Biochemist: The target is a GCN5-related N-acetyltransferase from Bacillota: MTDNNNLVFPKLETDRLILKEMLIEDAASIFHIFADEEIMKDYGRFPMKSIEEAESLIAMFDENSKNGKGIRWGILLKEENKIIGTCGYHNWNKRHSRAEIGYELSKDAWRKGYIKEAVKAIIDYGYEIMDLNRIEAVVYPENEASIRSLINHGFMKEGLLEEYAFFRNVYQDLIMFSLLKKNWLKK

The starting nanobody, numbered sequentially along its chain, is: QVQLVESGGGMVQPGGSLRLSCAASGFNFNQFIMSWVRRAPGKGPEWVSDISKSANRTWYADSVKGRFTISRDNAKNTLYLQMNSLKPEDTALYYCARDFSLRFFSEDHWGQGTQVTVSS

A model of the two together, with the target as the first chain:
Amino acid sequence: MTDNNNLVFPKLETDRLILKEMLIEDAASIFHIFADEEIMKDYGRFPMKSIEEAESLIAMFDENSKNGKGIRWGILLKEENKIIGTCGYHNWNKRHSRAEIGYELSKDAWRKGYIKEAVKAIIDYGYEIMDLNRIEAVVYPENEASIRSLINHGFMKEGLLEEYAFFRNVYQDLIMFSLLKKNWLKK
Amino acid sequence: QVQLVESGGGMVQPGGSLRLSCAASGFNFNQFIMSWVRRAPGKGPEWVSDISKSANRTWYADSVKGRFTISRDNAKNTLYLQMNSLKPEDTALYYCARDFSLRFFSEDHWGQGTQVTVSS
């Protein structure tokens, strides 16, 4: 692996946020976010049970970035110098120029426009730097907040993916949303 | 690329024991929590056990607690599951998994599995 020339992590900056590489030192902040039952309820997932899961997650994000499969930023709130969430892309398919977007924010940071700010920054990065043509999102039908957020960012509902995921012994539906580059350019 | 290869399954009588192994390659094994997951006939995946990257903490599903012991050898990139006091309901295809608890962020990585059959 070459040092920084091929693996310089792209730091992004917005009005109130720094989107930065997550390092092992950030594990406690990440654990705090993903151990929260209310946050994980919105994602239909079990809360993290230990800081070691956060360390494993950071290692996975680093591996995906190095292998060109995705990129995940920690969302640092400048005012508090504190990681308040994560955002980024996974399932990056370079041949077909598409990736799946995901994001989450700690409960204390909700309803302050931070997600809108962060998501706008990474969408711009996806189209301008990653050369994407299509950004996808899949959400549980019950996750009304995520659905509203996607629509507010210009995503279009494409359809129901019936029994797309298996969780808690139940096959569950997901909804596919997309934002195409041609529609992003109209903004 | 991530490769996980399970072995050690077989047929055993109720009350018997088996030890499963999982050889890992293609990633920094000692940086990840590792899991055992099983899939009984006609059912979806069921989490069995996790072990921290340094092996200083372990977790178990209630259904196996006290009977199964997860362990790892980071020098050999190998994960183990010692299964004692086996019951017919433990019959399943057993998988070694990385990222199982994190599967929403990425596809989890797991092997082809090893069959454990517990029957009279």
């Amino acid at each position: 692996m070459t040092d920084n020339n091929n693996l310089v992590f792209p730091k992004l900056e917005t009005d109130r946020l720094i989107l930065k590489e997550m390092l092992i030192e950030d594990a406690a902040s990440i654990f705090h976010i993903f151990a929260d039952e209310e946050i994980m309820k919105d994602y239909g997932r079990f809360p993290m049970k230990s800081i070691e899961e956060a360390e494993s997650l950071i290692a996975m994000f680093d591996e995906n970035s190095k292998n060109g499969k995705g990129i995940r930023w920690g969302i640092l709130l400048k005012e508090e110098n504190k990681i308040i969430g994560t955002c980024g892309y996974h399932n990056w398919n370079k041949r077909h120029s598409r990736a799946e977007i995901g994001y989450e924010l700690s409960k204390d940071a909700w309803r302050k426009g931070y997600i809108k700010e962060a998501v706008k920054a990474i969408i711009d990065y996806g189209y301008e730097i990653m050369d994407l043509n299509r950004i996808e999102a899949v959400v549980y039908p019950e996750n009304e907040a995520s659905i509203r957020s996607l629509i507010n960012h210009g995503f279009m509902k494409e359809g129901l993916l019936e029994e797309y995921a298996f969780f808690r012994n139940v096959y569950q539906d997901l909804i596919m949303f997309s934002l195409l580059k041609k529609n992003w350019l109209k903004k | 690329q991530v490769q996980l290869v399970e072995s050690g399954g077989g047929m055993v009588q109720p009350g018997g024991s088996l030890r499963l192994s999982c050889a890992a390659s293609g990633f920094n094994f000692n940086q990840f929590i590792m899991s055992w997951v099983r899939r009984a006939p006609g059912k979806g995946p069921e989490w069995v056990s996790d072990i921290s990257k340094s092996a200083n903490r372990t977790w178990y599903a209630d259904s196996v607690k006290g009977r199964f012991t997860i362990s790892r050898d980071n020098a050999k990139n190998t994960l183990y599951l010692q299964m004692n006091s086996l019951k017919p309901e433990d019959t399943a295809l057993y998988y070694c998994a990385r990222d199982f608890s994190l599967r929403f962020f990425s596809e989890d990585h797991w092997g082809q599995g090893t069959q454990v059959t517990v029957s009279s």

Structural biologist: All structures and outcomes here are computed predictions, and none is confirmed by experiment.

Biochemist: What happens with F32→V and I33→N together, in the binder's CDR1?

Structural biologist: The mutant ranks worse than the starting design. Binder F32 originally rests against target A59 and M60, while binder I33 lies against target E52 and E53 and makes a backbone hydrogen bond to S56. The mutant cannot be placed reliably on the target. Losing nonpolar surface may be the cause, but the two edits can't be separated here. Neither is kept.

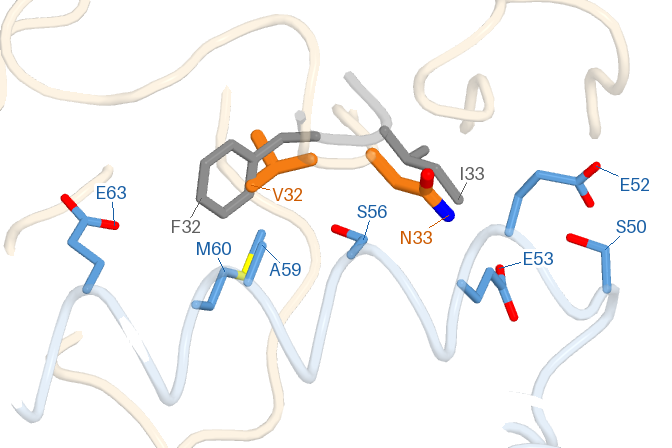
Binder edits F32→V and I33→N, with old side chains in gray and new ones in orange, are shown with target residues in blue, including E52, S56, A59 and M60. Dashes in these pictures mark polar contacts in a single prediction; the text follows the consensus of the predictions, so the two can differ.

Biochemist: And F105→G, in CDR3?

Structural biologist: Predicted affinity is essentially unchanged. The phenylalanine nestles among target F34, R45, L57, M60, F61 and R72, whereas glycine only grazes R45 and H90. Its neighbors may compensate: binder R103 gains packing and a backbone hydrogen bond with target R45, and binder F104 reaches target F34. The edit is not carried forward.

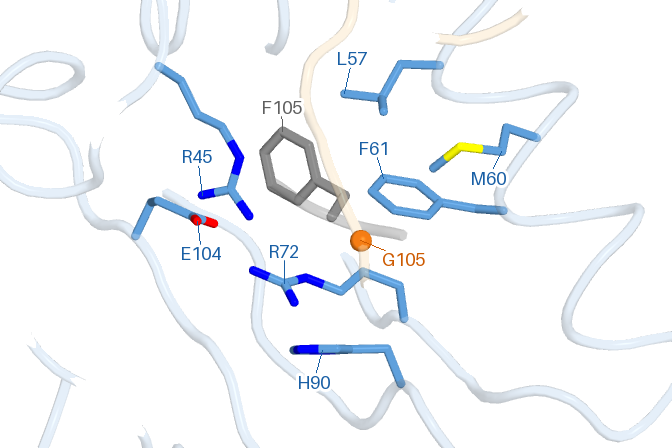
Binder edit F105→G is shown with target R45, L57, M60, F61, R72 and H90.

Biochemist: What does N56→H do in CDR2?

Structural biologist: It ranks about level with the starting design, which stays. The asparagine only brushes target E52, and histidine finds no lasting contact, so there is probably little to gain or lose in this swap.

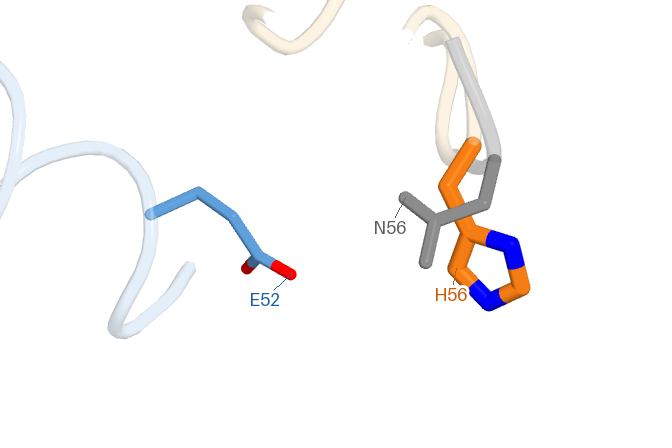
Binder edit N56→H is shown with target E52.

Biochemist: How about F32→R in CDR1 with F104→M in CDR3?

Structural biologist: That pair is predicted to diminish binding and is dropped. It removes the ring of binder F32 from target A59 and M60, and that of binder F104 from target Y43 and R45. No dependable bound arrangement emerges. Charged arginine may suit the nonpolar A59 and M60 patch poorly, though either edit could be responsible.

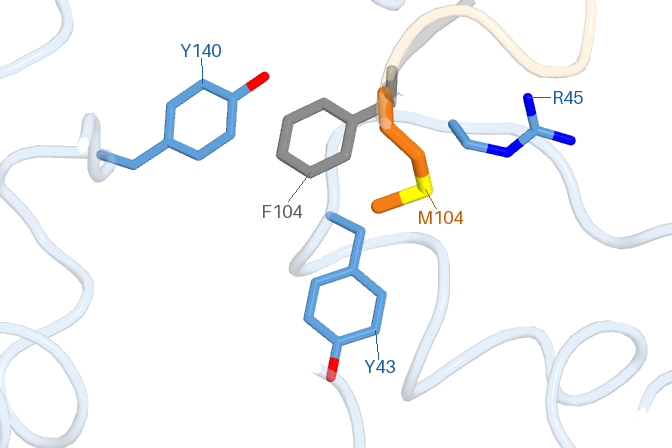
Binder edit F104→M is shown with target Y43, R45 and Y140.

Biochemist: What comes of S106→Y in CDR3?

Structural biologist: Binding is expected to stay much the same. Serine touches target M60, while tyrosine hydrogen-bonds to target R45 and R72 and lies against R45, M60, F61 and H90. Binder F104 also picks up target L174. However, binder F105 gives up target F34, L57 and M60 as it gains H90. The gains and losses seem to cancel, and serine stays.

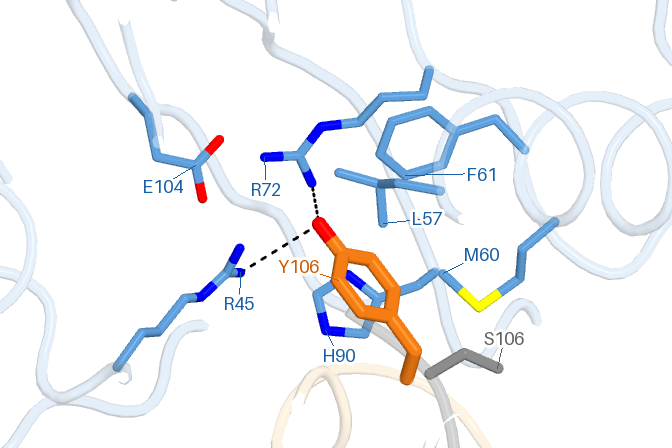
Binder edit S106→Y is shown with target R45, M60, F61, R72 and H90.

Biochemist: What about F105→H in the same loop?

Structural biologist: It is computed to be unfavorable and is not kept. Phenylalanine sits in a largely nonpolar patch that includes target L57, M60 and F61, and the histidine mutant's placement is uncertain. Since glycine is tolerated, losing the phenyl ring can't be the whole explanation. A polar ring may be costly to bury there, near target R45 and R72.

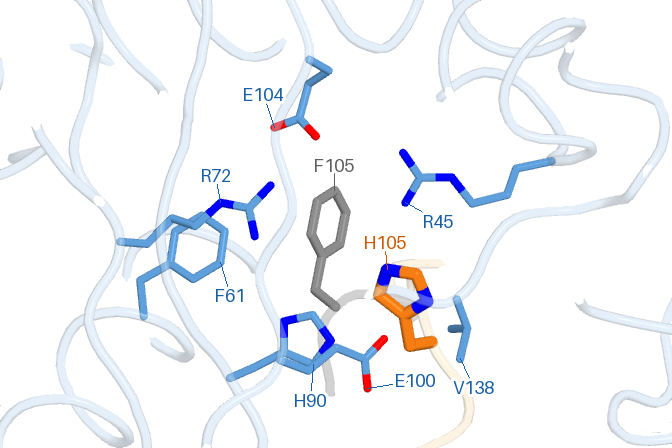
Binder edit F105→H, laid onto the earlier design's pose, is shown with target R45, F61, R72 and H90.

Biochemist: How does F32→T fare alone in CDR1?

Structural biologist: Predicted affinity decreases sharply, so phenylalanine remains. There is no trustworthy complex from which to read threonine's contacts, but a short, polar side chain probably can't cover target A59 and M60 as the ring does. That reading also fits the valine and arginine mutants, although each carries a second edit.

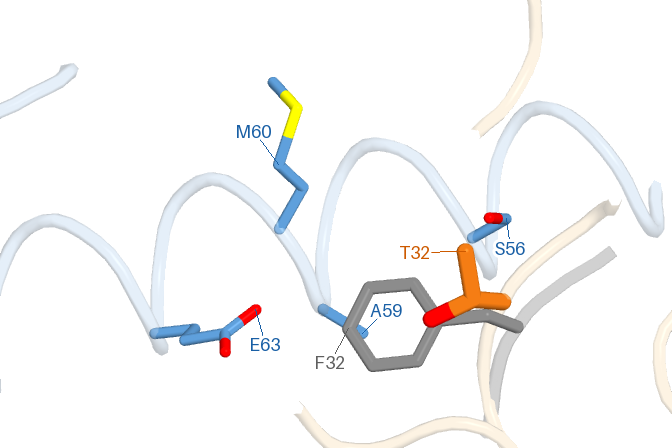
Binder edit F32→T is shown with target S56, A59, M60 and E63.

Biochemist: And S52→R, in CDR2?

Structural biologist: This mutant is expected to be a much weaker binder and is discarded. The serine makes only glancing contact with target E52, and with arginine the binder has no well-defined position. A positive charge might look attractive beside target E52 and E53, but there may simply be no room for so long a side chain.

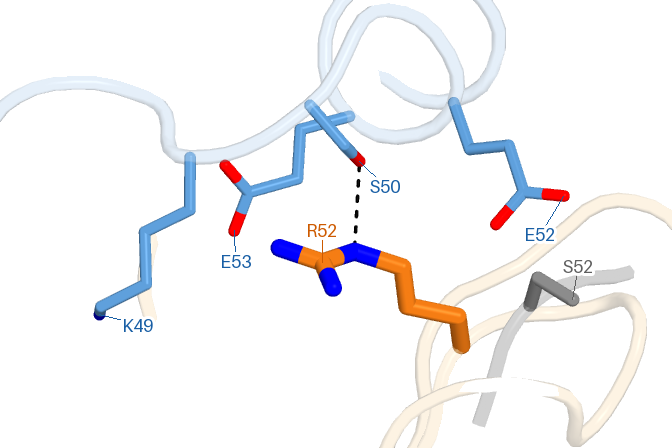
Binder edit S52→R is shown with target K49, S50, E52 and E53.

Biochemist: What do D50→W and N56→R do together in CDR2?

Structural biologist: They rank far worse, leaving the starting design as the best design so far. Binder D50 forms a salt bridge with target K49, though it also sits near the like charge of target E53. Binder N56 hardly reaches target E52. The new contacts can't be assigned with confidence. Replacing a salt bridge with a bulky ring is a plausible cause, but the arginine may contribute too.

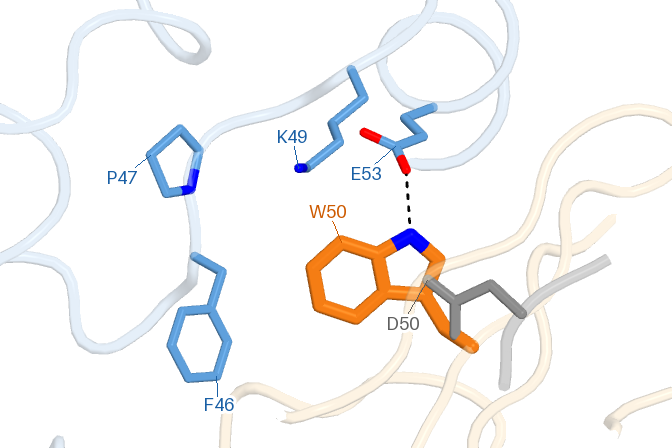
Binder edit D50→W is shown with target F46, P47, K49 and E53.

Biochemist: What about K53→H, also in CDR2?

Structural biologist: It is predicted to boost binding. Lysine forms a salt bridge with target E55, whereas histidine hydrogen-bonds to E55 and also rests against target E52. The compact ring seems to fit this acidic helix better than a flexible charged chain, keeping a polar link while adding packing. This mutant becomes the best design so far.

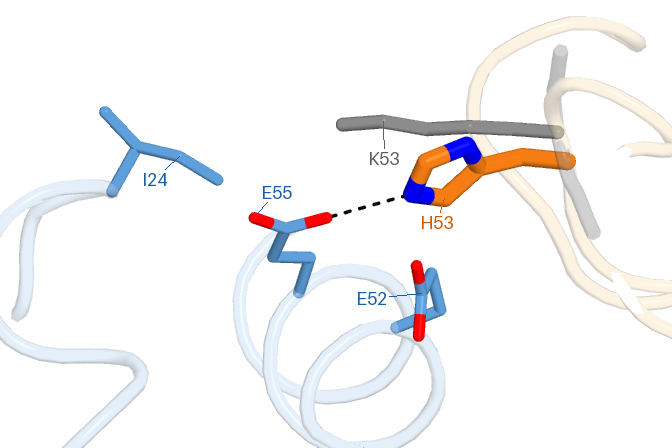
Binder edit K53→H is shown with target I24, E52 and E55.

Biochemist: On that background, what does D50→R do in CDR2?

Structural biologist: Predicted affinity decreases. Arginine forms a salt bridge with target E53, in place of the aspartate's close like charge. But the bridge to target K49 disappears, binder W59 loses its packing against K49, and binder D99 loses target M60. Holding K49 appears to matter more than pairing with E53, so aspartate is retained.

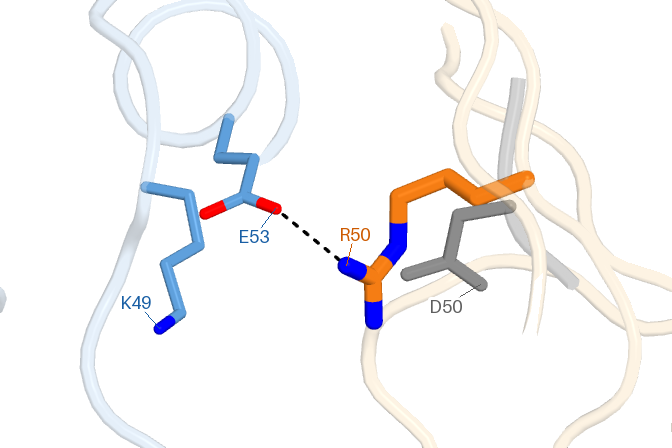
Binder edit D50→R is shown with target K49 and E53.

Biochemist: And I33→L, in CDR1?

Structural biologist: The edit is computed to be roughly neutral. Isoleucine lies against target E52, E53 and S56. Leucine keeps the E53 contact and the backbone hydrogen bond to S56 but loses the other packing, and binder H53 no longer rests on target E52. The retained contacts may be enough for so similar a side chain. Isoleucine stays.

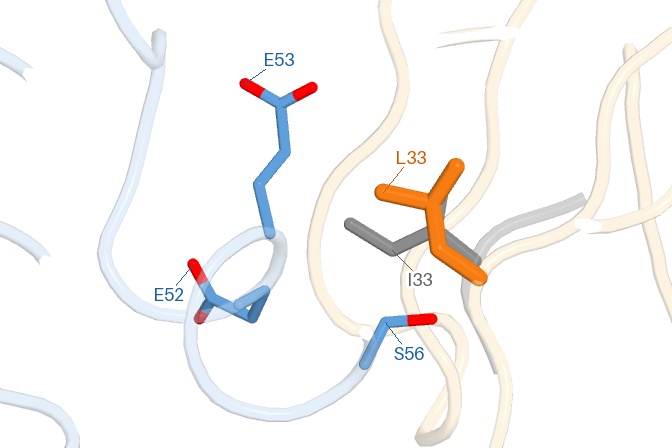
Binder edit I33→L is shown with target E52, E53 and S56.

Biochemist: How about R57→E in CDR2 with F105→T in CDR3?

Structural biologist: The mutant ranks better, and both edits join the best design so far. Binder position 57 trades a salt bridge with target E52 for a hydrogen bond to target S50, leaving two negative charges close together. Binder F105, which by now leans only on target R45, becomes a threonine with no persistent contact.

Those local changes don't explain the gain. Elsewhere, binder Q31 gains a backbone hydrogen bond to target S56 and packing against A59, and binder S52 hydrogen-bonds to target E52, although binder I33 loses its packing on S56. The binder may settle better along the helix, but neither edit can be credited alone.

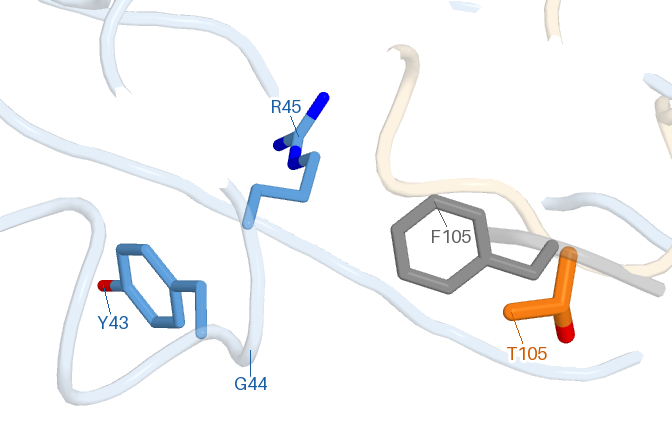
Binder edit F105→T is shown with target Y43, G44 and R45.

Biochemist: What happens with H53→N in CDR2?

Structural biologist: That is expected to give a weaker binder, so histidine stays. Histidine hydrogen-bonds to both target E52 and E55. Asparagine still touches and hydrogen-bonds to E52 but loses E55, and binder Q31 loses its backbone hydrogen bond to target S56. Lysine at this position engages only E55, so histidine's advantage may lie in reaching both glutamates.

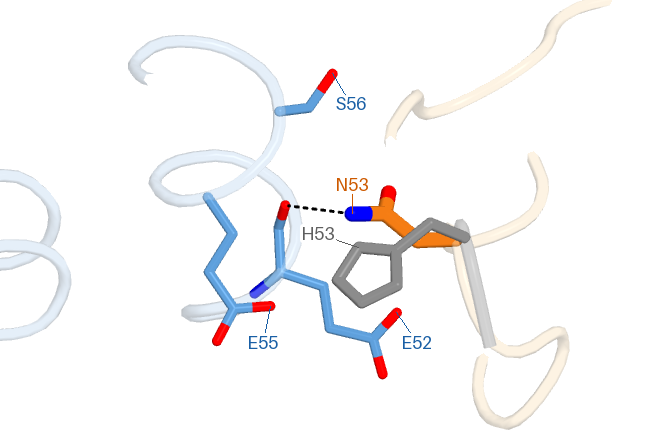
Binder edit H53→N is shown with target E52, E55 and S56.

Biochemist: And Q31→K, in CDR1?

Structural biologist: Predicted affinity increases, and the edit is kept. Both residues make a backbone hydrogen bond to target S56 and lie against target A59, so the contacts don't account for the difference. A positive charge might complement this generally acidic helix, but no new salt bridge appears.

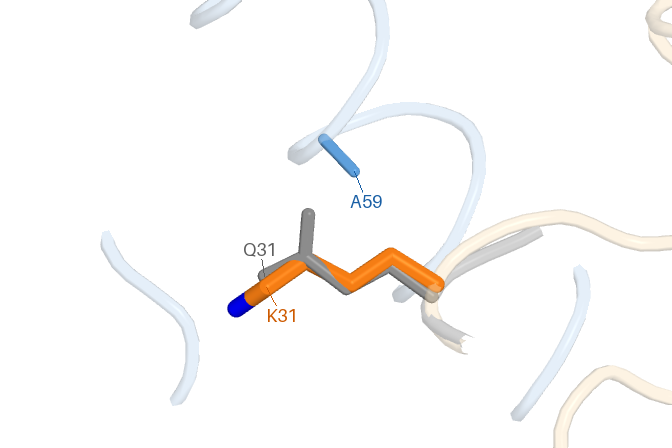
Binder edit Q31→K is shown with target A59.

Biochemist: Which design is best overall?

Structural biologist: The one carrying Q31→K, K53→H, R57→E and F105→T, which ranks far better than the start and has a confidently predicted interface. Its sequence is: QVQLVESGGGMVQPGGSLRLSCAASGFNFNKFIMSWVRRAPGKGPEWVSDISHSANETWYADSVKGRFTISRDNAKNTLYLQMNSLKPEDTALYYCARDFSLRFTSEDHWGQGTQVTVSS

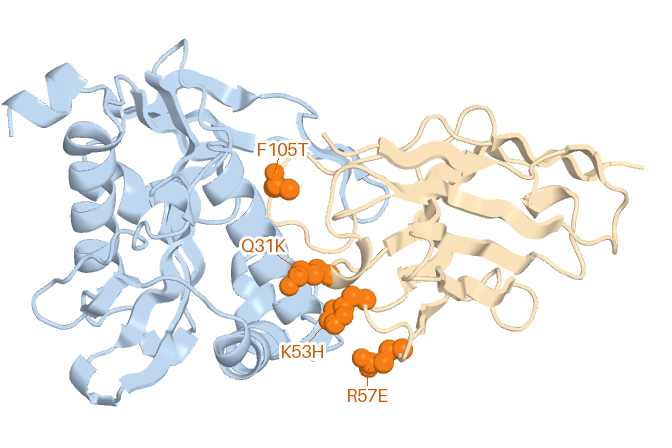
The final complex is shown with the target in pale blue, the binder in pale orange and the side chains that differ from the start as orange spheres.

Biochemist: So what does this target want from a binder?

Structural biologist: The predictions favor a close fit along the target helix from E52 to E63. Its nonpolar patch takes hydrophobic side chains: an aromatic ring at binder position 32 over target A59 and M60, and binder L102 against target L57 and M60. Binder K31 and I33 make backbone hydrogen bonds to target S56, with lysine preferred to glutamine at 31 and either isoleucine or leucine serving at 33. Binder R98 pairs with target E63, although no mutant tests R98 or L102.

In the binder's CDR2, they favor an acid at 50 for target K49, a small hydrogen-bonding residue at 52 for target E52, and histidine at 53 spanning target E52 and E55. Binder E57 and T105 are supported only as a pair, and position 105 needs no large side chain.

They disfavor replacing binder F32 with a small or polar residue, putting arginine at 52, reversing the charge at 50, shortening 53 to asparagine, or placing histidine at 105. On this surface, a new salt bridge or extra packing may bring no predicted gain when it costs neighboring residues their contacts.